Mutations in a minibinder designed against TWIN LOV 1

The starting design is a 69-residue minibinder whose first and third helices lie against Protein TWIN LOV 1 from flowering plants. All structures and binding effects described here are computed, not measured.

Target sequence: MEPQLGLIENSFDLRYSDLVREALDELPDCFTITDPCICGHPIVFASKGFLKMVGYSKDEVIGRNGRIFQGPETDRRSVMEIREAIREEKAIEISLMNYRKDGTPFWMLFQMCPVFSKDDGRVINFVGVQVPILRKLRLSGNGIVRSEMSFARSWKRSSRDSVQVL

Starting binder sequence: SEIERRFSIAQRGLNIVLLSDDDDDDDDDDDDREFYRFYKSLDRKEKKKVIKIVFRLSLYLLRIYLRSQ

This is the structural model for those sequences.
């Protein structure tokens, strides 16, 4: 516990310049950066938007694992998919119920991706972006289940090289 | 495939702008040499703008990639 405190407090600044920190602090997005090279995969950067969204101070979040925002209604299968993506060093997008400091539940769309070292190709950070959503993507009788199955079918067919335009 | 190229570009963009440093130009990664040279020529204010744009664009492209899978 005590020996990790210096690693966590310095992790972001040893890896990224003051200019990077300034740039990220100016973004309105809600995101965190974690260090998977430190035991517990602690949060080493939290954007101002994220802190406002969850109702925690920076000091309460830095050093903690993102699980602290989970609660009774958080789907365990979705959490396991996130852990699997971390283990496989892959990006993921998934909706998840999280909890503010005051216990208020909210849905968020969670996008997470690895940052690879240019020296040896190992993952040195994960960036997690959170977009609060008013409710699940869809809750009707053909809502989340159909969307998840449709996503899976689209995933299997993506090799047909359909170009997605935004 | 084009989507895989976009994903690769997004990952490299994130790496470049997050891990760039003024004094680490000894890194001779030829694929990105022209971008590093351009980036290092910018003043601090312009560098910060580039970091913000590339960061947000990279996350946007990764989202597109994920939804196409």
């Amino acid at each position: 516990m005590e020996p990790q405190l210096g690693l966590i407090e310095n992790s972001f600044d040893l890896r990224y310049s003051d200019l990077v920190r300034e740039a990220l602090d100016e973004l309105p997005d809600c995101f965190t950066i974690t260090d998977p090279c430190i035991c517990g995969h602690p949060i080493v950067f939290a954007s101002k938007g994220f802190l406002k969204m969850v109702g925690y101070s920076k000091d309460e979040v830095i050093g903690r694992n993102g699980r602290i925002f989970q609660g009774p209604e958080t789907d365990r299968r979705s959490v396991m998919e996130i852990r699997e993506a971390i283990r496989e060093e892959k990006a993921i997008e998934i909706s998840l119920m999280n909890y503010r400091k005051d216990g208020t539940p909210f849905w968020m769309l969670f996008q997470m991706c690895p940052v690879f070292s240019k020296d040896d190709g190992r993952v040195i950070n994960f960036v997690g972006v959170q977009v609060p959503i008013l409710r699940k993507l869809r809750l009707s009788g053909n809502g989340i289940v159909r969307s998840e199955m449709s996503f899976a079918r689209s995933w299997k067919r993506s090799s047909r090289d359909s170009v997605q335009v935004l | 495939s084009e989507i895989e190229r976009r994903f690769s570009i997004a990952q490299r963009g994130l790496n470049i702008v997050l891990l760039s440093d003024d004094d680490d130009d000894d890194d001779d990664d030829d694929d990105d040499r022209e971008f590093y040279r351009f980036y290092k020529s910018l003043d601090r204010k312009e560098k910060k703008k580039v970091i913000k744009i590339v960061f947000r664009l990279s996350l946007y492209l990764l989202r597109i990639y994920l939804r196409s899978q």

The binder's third helix runs along a target helix carrying Leu19, Glu22, Ala23 and Glu26, then crosses strands bearing Val127, Val129, Cys113 and Glu93. Its first helix meets target Tyr16, Val115 and Phe116. Each candidate carries mutations in the running best, initially this design. Numbered residues spelled out in full always belong to the binder.

The first candidate changes lysine 47 to glutamine, lysine 48 to arginine and lysine 52 to isoleucine. Lysine 47 rests on target Leu19, lysine 48 forms salt bridges with Glu22 and Glu26, and lysine 52 also pairs with Glu26. The predicted verdict is a greatly impaired binder. The new side chains still touch the target helix, but the pose shifts and those salt bridges vanish. Even arginine fails to keep them, suggesting that geometry matters alongside charge.

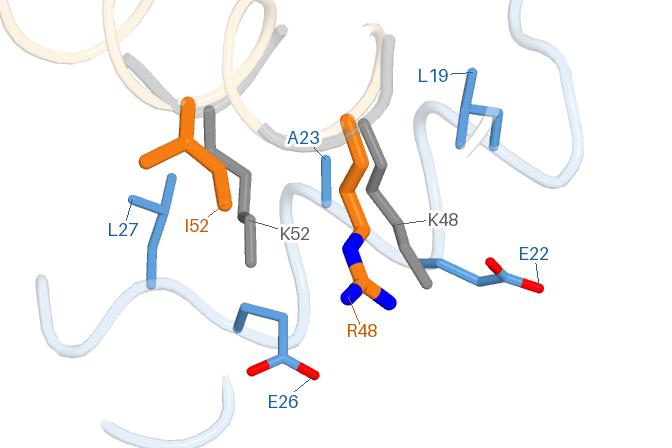
Lysine 48 to arginine and lysine 52 to isoleucine near target Glu22 and Glu26, with old side chains gray, new ones orange and target residues blue. The close-ups each come from a single predicted structure, whose polar contacts are dashed; a bond that most other predictions lack is treated as absent in the text.

Next come leucine 19 to glutamine, leucine 57 to threonine and leucine 66 to methionine. Leucine 19 touches target Tyr16 and Ile124, leucine 57 has no stable contact, and leucine 66 covers Ala91 through Glu93. After these mutations, the binder is expected to gain affinity, and it becomes the running best. The mutated residues add no contacts, but in the shifted pose binder Phe7 reaches target Phe116, and binder Gln11 hydrogen bonds to the backbone of Pro114 and Phe116. This reseating of the first helix may explain the gain.

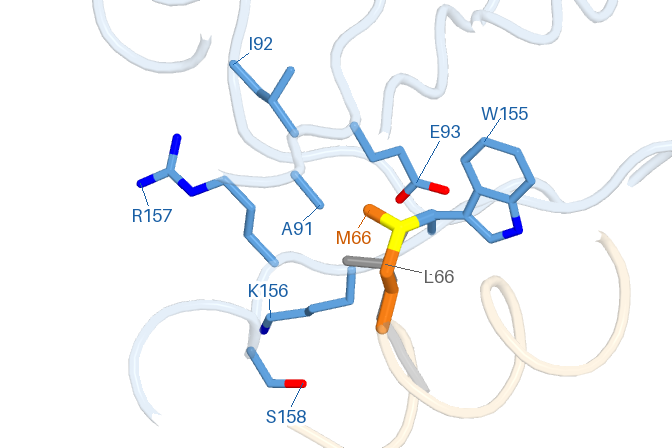
Leucine 66 to methionine beside target Ala91, Ile92 and Glu93.

The third candidate takes leucine 18 to alanine, phenylalanine 55 to lysine and methionine 66 to glutamine. The original residues contact, respectively, target Tyr16 and Ile33; Leu24, Leu27 and Phe31; and Ala91 and Ile92. This variant is predicted to bind far less tightly than the running best. No reliable pose emerges. Stripping away nonpolar surface while placing a charge against a hydrophobic pocket is a plausible cause.

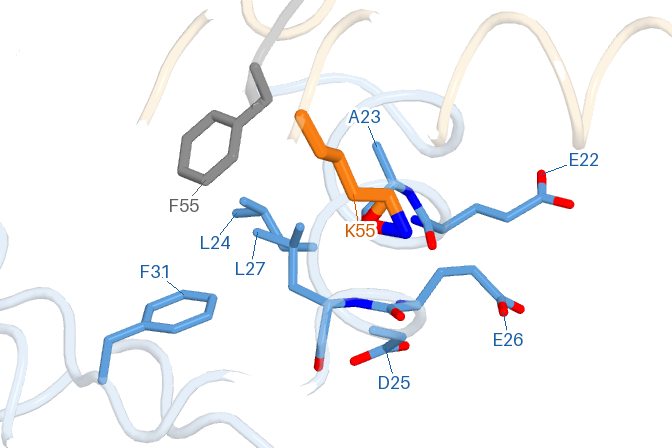
Phenylalanine 55 to lysine near target Leu24, Leu27 and Phe31.

Another candidate combines asparagine 15 to alanine, serine 20 to alanine and methionine 66 to leucine. Asparagine 15 hydrogen bonds to the backbone of target Phe116 and Lys118, serine 20 grazes Arg15, and methionine 66 lies on Ala91 and Ile92. The complex is predicted to form about as readily, and the running best stays. Alanine 15 gives up the hydrogen bonds, while leucine 66 adds target Glu93 and Gln111, so losses and gains may cancel.

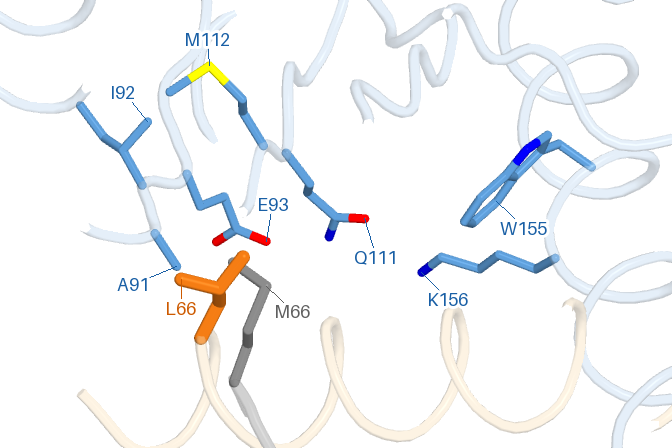
Methionine 66 to leucine near target Ala91, Ile92, Glu93 and Gln111.

The fifth candidate changes lysine 47 to methionine, leucine 62 to tyrosine and arginine 63 to tyrosine, at positions touching target Leu19, Cys113 and Trp155, respectively. The computed verdict is a much poorer binder. Both tyrosines find hydrogen bonds, to the target's Pro114 backbone and Glu148, but binder Phe7 and Gln11 lose their hold on Phe116. The two large rings may force the binder out of position.

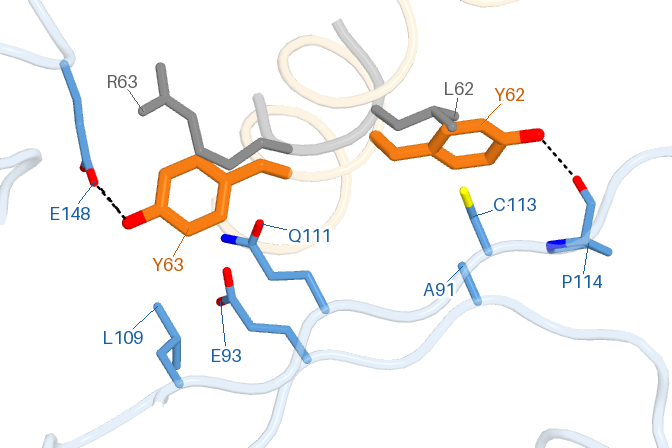
Leucine 62 to tyrosine and arginine 63 to tyrosine near target Cys113, Pro114 and Glu148.

Aspartate 28 to asparagine, arginine 56 to glycine and leucine 62 to proline follow. Aspartate 28 sits near the like-charged target Asp119, arginine 56 lies on Leu27 and Pro28 and pairs with Asp29, and leucine 62 touches Cys113. The prediction is a large loss in affinity. Glycine abandons the salt bridge and packing, and proline leaves Cys113. Both also destabilize helices, which probably outweighs any relief of charge repulsion.

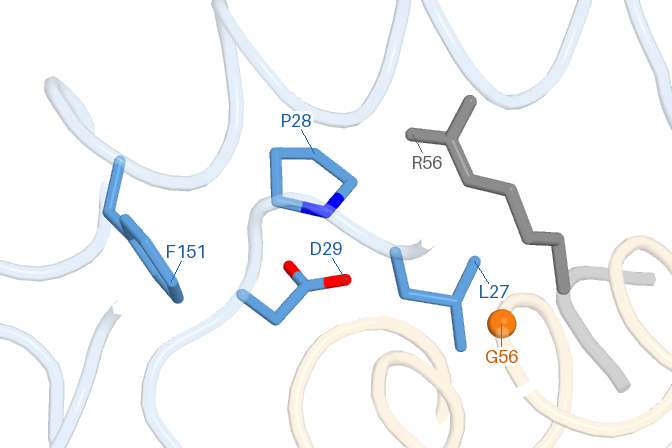
Arginine 56 to glycine near target Leu27, Pro28 and Asp29.

The seventh candidate carries leucine 14 to isoleucine, glutamine 19 to histidine and lysine 48 to asparagine. The first two positions touch target Val115 and Ile124, while lysine 48 bridges Glu22 and Glu26. This variant is expected to bind less tightly. Histidine gains a hydrogen bond to the target's Phe116 backbone, but isoleucine makes only glancing contact, and asparagine keeps just a hydrogen bond to Glu26. Losing the charge beside these glutamates is a likely cost.

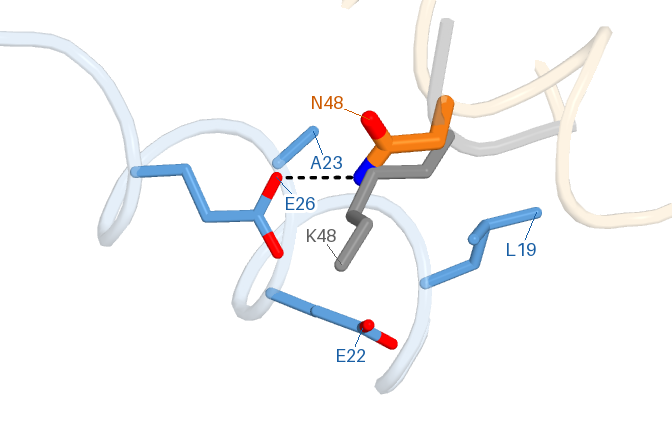
Lysine 48 to asparagine near target Glu22 and Glu26.

The next mutations are leucine 14 to tryptophan, asparagine 15 to valine and aspartate 22 to serine. Leucine 14 rests on target Val115, asparagine 15 bonds to the backbone of Phe116 and Lys118, and aspartate 22 has no lasting contact. The modelled complex forms far less readily. Tryptophan extends to target Val127, but valine makes neither hydrogen bond, and binder Gln11 loses its own. Since alanine was tolerated at position 15, added bulk seems the likelier problem.

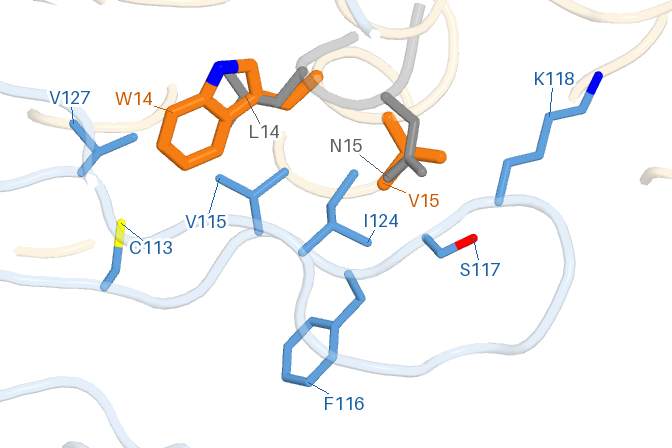
Leucine 14 to tryptophan and asparagine 15 to valine near target Val115, Lys118 and Val127.

The ninth candidate changes glutamate 4 to aspartate, tyrosine 39 to lysine and arginine 67 to isoleucine. Tyrosine 39 brushes target Leu19, and the others have no consistent partner. The predicted verdict is a severely impaired binder. Isoleucine reaches target Glu93 and the pose shifts, loosening contacts with Val115 and Phe116, but the contacts do not explain so large a loss.

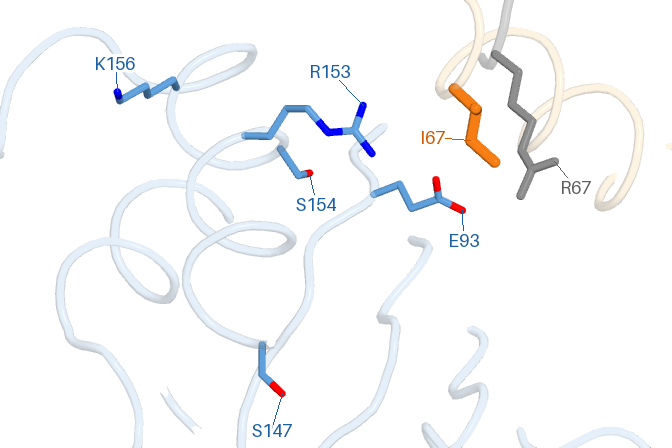
Arginine 67 to isoleucine near target Glu93.

Lysine 49 to glutamate, leucine 59 to isoleucine and methionine 66 to leucine come next. Lysine 49 has no regular contact, leucine 59 touches target Val129, and methionine 66 touches Ala91 and Ile92. After these changes, the binder shows a loss in predicted affinity. Isoleucine keeps Val129 and leucine adds Glu93, but the new glutamate sits near target Glu26, where repulsion may contribute.

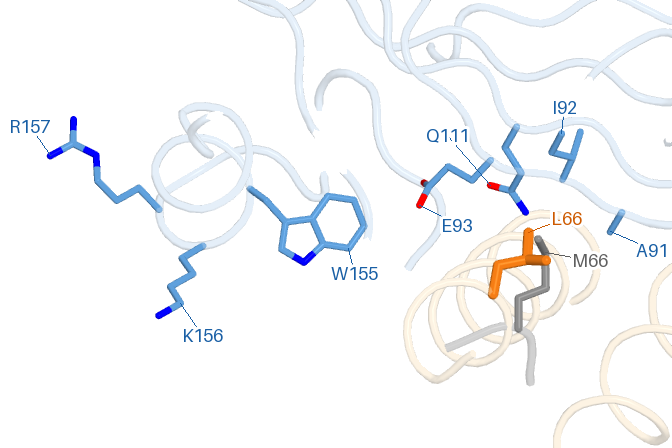
Methionine 66 to leucine near target Ala91, Ile92 and Glu93.

The eleventh candidate takes aspartate 26 to glutamine, aspartate 27 to serine and serine 58 to phenylalanine. None of the original residues contacts the target consistently. This variant is predicted to bind more tightly, and it becomes the running best. Phenylalanine now lies against target Cys113 and Val127, while both loop positions remain free. The pose shifts, and binder Gln19 takes over from Gln11 in bonding to the target backbone, now at Phe116 and Lys118. Covering nonpolar strand surface is the likeliest benefit, although the mutations are not tested separately.

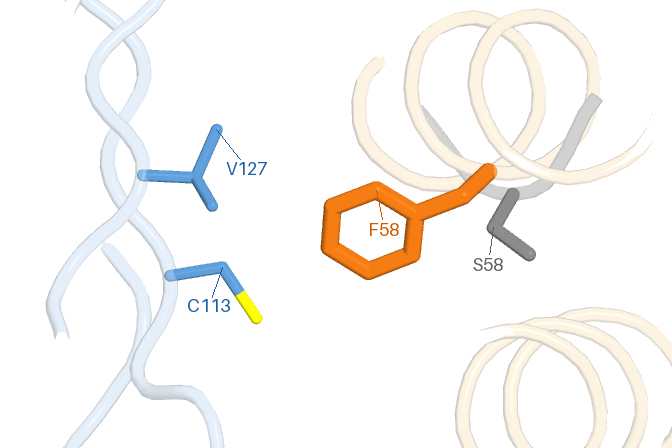
Serine 58 to phenylalanine beside target Cys113 and Val127.

On this background, glutamate 34 to glutamine joins lysine 47 to arginine and valine 50 to proline. Glutamate 34 has no stable partner, lysine 47 touches target Leu19, and valine 50 touches Leu166. The complex is predicted to form less readily. Arginine retains Leu19, but proline loses Leu166, and binder Arg44 loses its salt bridge to target Glu22. Proline may distort the third helix.

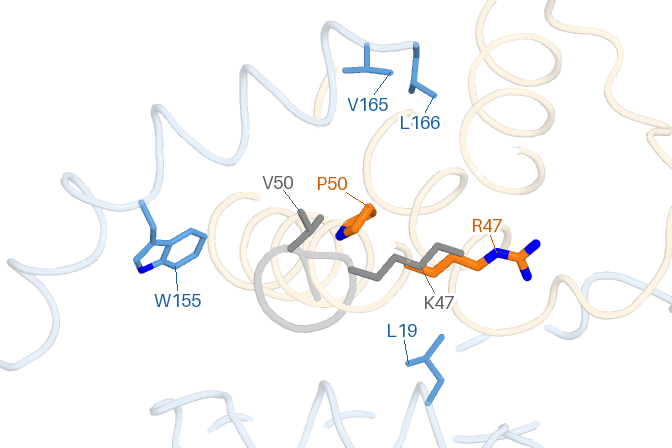
Lysine 47 to arginine and valine 50 to proline near target Leu19 and Leu166.

The thirteenth candidate has asparagine 15 to serine, leucine 61 to tyrosine and methionine 66 to leucine. Asparagine 15 now only grazes target Val115 and Phe116, leucine 61 touches Ala152, and methionine 66 spans Ala91 through Glu93. The computed verdict is a roughly equivalent binder, leaving the running best unchanged. Serine bonds to the target's Phe116 backbone, leucine adds Gln111, and tyrosine loses Ala152. These positions appear fairly permissive.

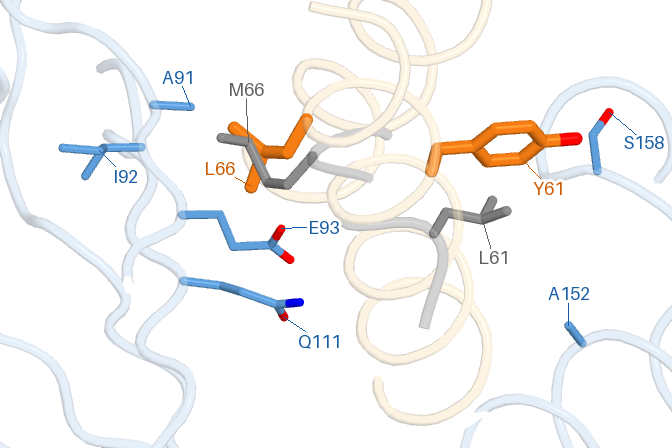
Leucine 61 to tyrosine and methionine 66 to leucine near target Ala91, Glu93 and Ala152.

Then come arginine 5 to asparagine, tyrosine 60 to tryptophan and leucine 62 to arginine. Arginine 5 lies near the like-charged target Lys156, tyrosine 60 touches Phe151 and bonds to the backbone of Glu148 and Met149, and leucine 62 rests on Cys113. A large loss in affinity is expected. Tryptophan still touches Glu148 but drops the hydrogen bonds, and arginine brings charge onto the largely nonpolar Cys113 surface. Either could be costly.

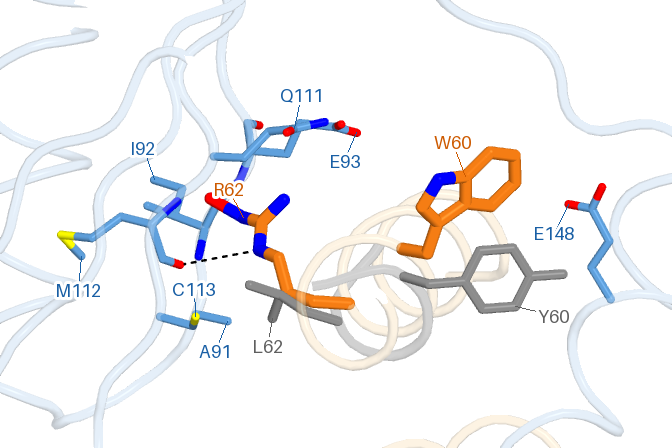
Tyrosine 60 to tryptophan and leucine 62 to arginine near target Gln111, Cys113 and Glu148.

The fifteenth candidate changes aspartate 22 to valine, aspartate 25 to leucine and arginine 63 to serine. Only the arginine has a steady contact, with target Gln111. This variant is predicted to bind about as tightly as the running best, which is retained. Valine picks up target Tyr16, while serine only skims Glu93 and Gln111. The long arginine side chain thus seems dispensable here.

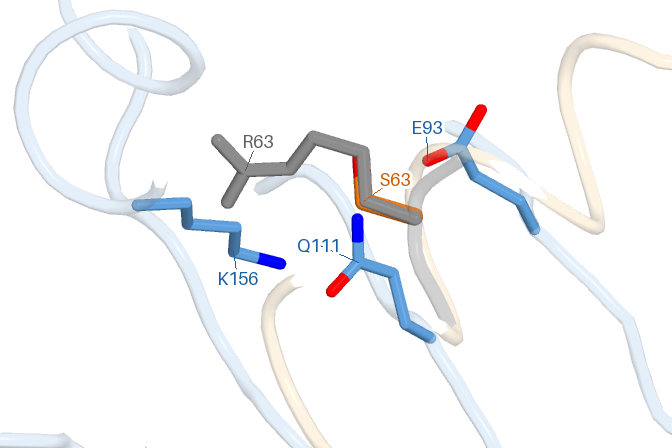
Arginine 63 to serine near target Glu93 and Gln111.

Leucine 18 to glutamate, leucine 42 to lysine and lysine 47 to aspartate are tested together. Leucine 18 sits on target Tyr16 and Val20, leucine 42 has no lasting contact, and lysine 47 touches Leu19. The complex is predicted to form far less readily, and no dependable pose is found. Placing carboxylates against nonpolar residues on an already acidic face probably accounts for the predicted loss.

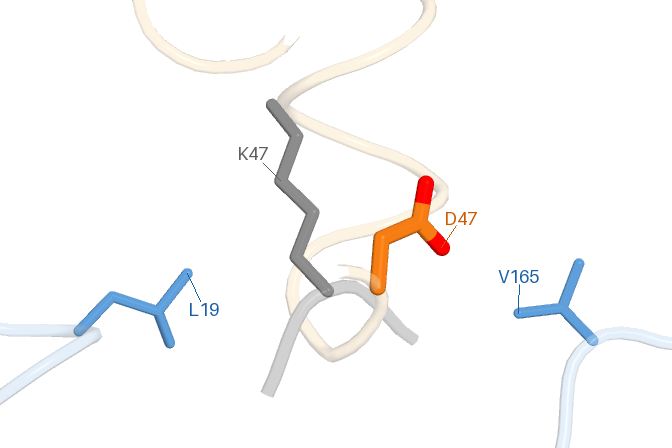
Lysine 47 to aspartate near target Leu19.

The seventeenth candidate carries glutamine 19 to glutamate, glutamate 46 to tyrosine and lysine 52 to histidine. Glutamine 19 bonds to the backbone of target Phe116 and Lys118, glutamate 46 brushes Leu166, and lysine 52 pairs with Glu26. The predicted verdict is a greatly weakened binder. Glutamate loses both backbone bonds, and histidine replaces the salt bridge with hydrogen bonds to Glu26 and the Ala23 backbone. The lost pairing and added negative charge may both count.

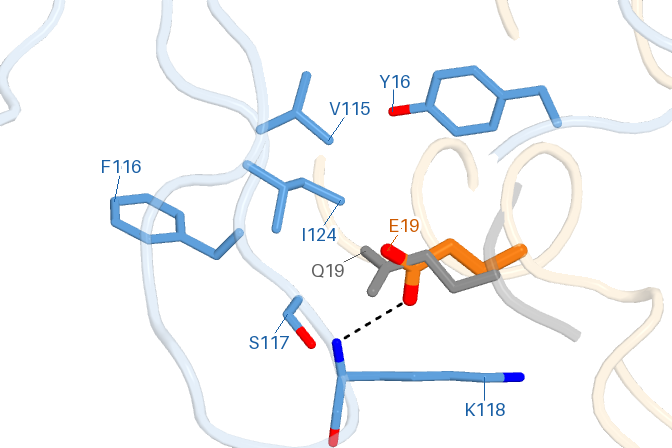
Glutamine 19 to glutamate near target Phe116, Ser117 and Lys118.

Next are arginine 6 to valine, aspartate 31 to glutamate and leucine 59 to histidine. Arginine 6 touches target Ala152, aspartate 31 grazes Arg160, and leucine 59 contacts Asp29 and Val129. After these mutations, computed affinity falls below that of the running best. Valine keeps Ala152, glutamate reaches Lys156, and histidine bonds to Gln111 while retaining Val129. A polar ring may suit this site poorly, though the contacts give no clear explanation.

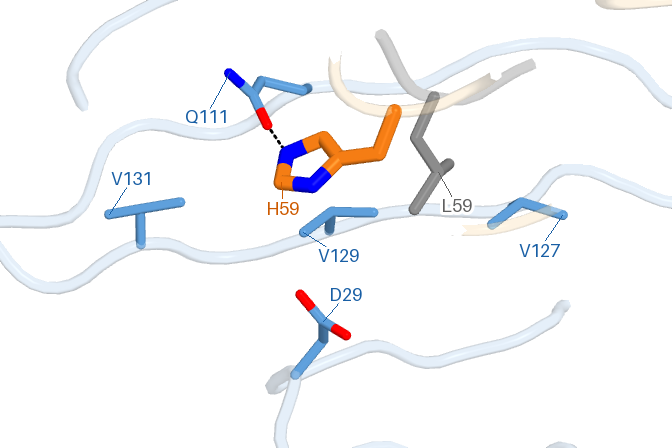
Leucine 59 to histidine near target Asp29, Gln111 and Val129.

The nineteenth candidate combines asparagine 15 to glutamine, glutamine 19 to leucine and methionine 66 to leucine. Asparagine 15 lightly touches target Val115 and Phe116, glutamine 19 bonds to the backbone of Phe116 and Lys118, and methionine 66 covers Ala91 through Glu93. This variant is expected to bind about as tightly, so the running best stands. Leucine 19 returns to target Tyr16 and Ile124 while glutamine 15 takes up the Phe116 bond, suggesting that either position can supply it.

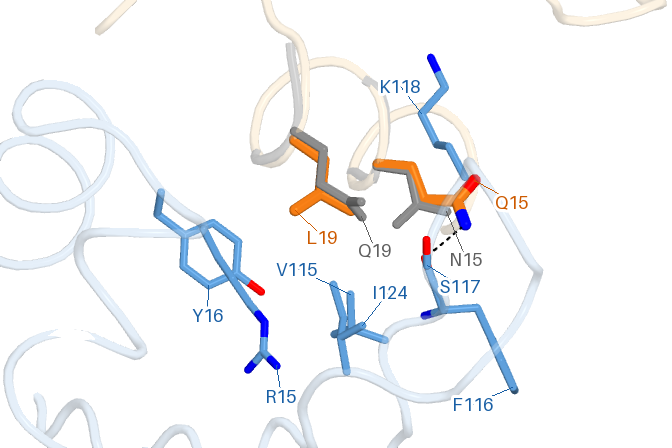
Asparagine 15 to glutamine and glutamine 19 to leucine near target Tyr16, Phe116 and Ile124.

The best design overall is the eleventh candidate, which has a confidently modelled interface and is predicted to bind far better than the start. It carries leucine 19 to glutamine, aspartate 26 to glutamine, aspartate 27 to serine, leucine 57 to threonine, serine 58 to phenylalanine and leucine 66 to methionine.

Final binder sequence: SEIERRFSIAQRGLNIVLQSDDDDDQSDDDDDREFYRFYKSLDRKEKKKVIKIVFRTFLYLLRIYMRSQ

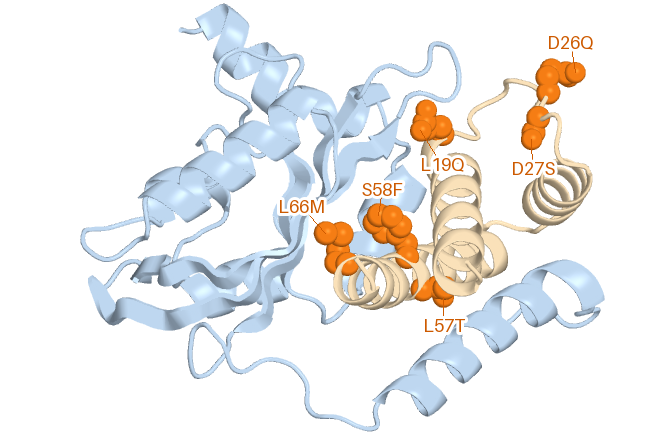
The whole final complex, with the target pale blue, the binder pale orange and side chains that differ from the start as orange spheres.

Because mutations always come in groups, the preferences at single positions are inferences. The predictions favor an intact third helix with a hydrophobic face: binder Phe55 against target Leu24, Leu27 and Phe31, binder Phe58 against Cys113 and Val127, and leucines 59 and 62 on Val129 and Cys113. Along its edge they favor positive side chains, with binder Arg44, Lys48, Lys52 and Arg56 meeting target Glu22, Glu26 and Asp29. Binder Tyr60 supplies hydrogen bonds to the target backbone at Glu148 and Met149.

In the first helix, the predictions favor leucine 18 against target Tyr16 and Val20, and a neutral hydrogen-bonding residue at position 15 or 19 facing the Phe116 backbone. Binder positions 61 and 63 allow some variation, and 66 accepts methionine or leucine. The predictions disfavor proline or glycine in the third helix, charged or much bulkier residues at the hydrophobic contacts, new negative charge near the acidic target helix, and replacement of the lysines that pair with its glutamates.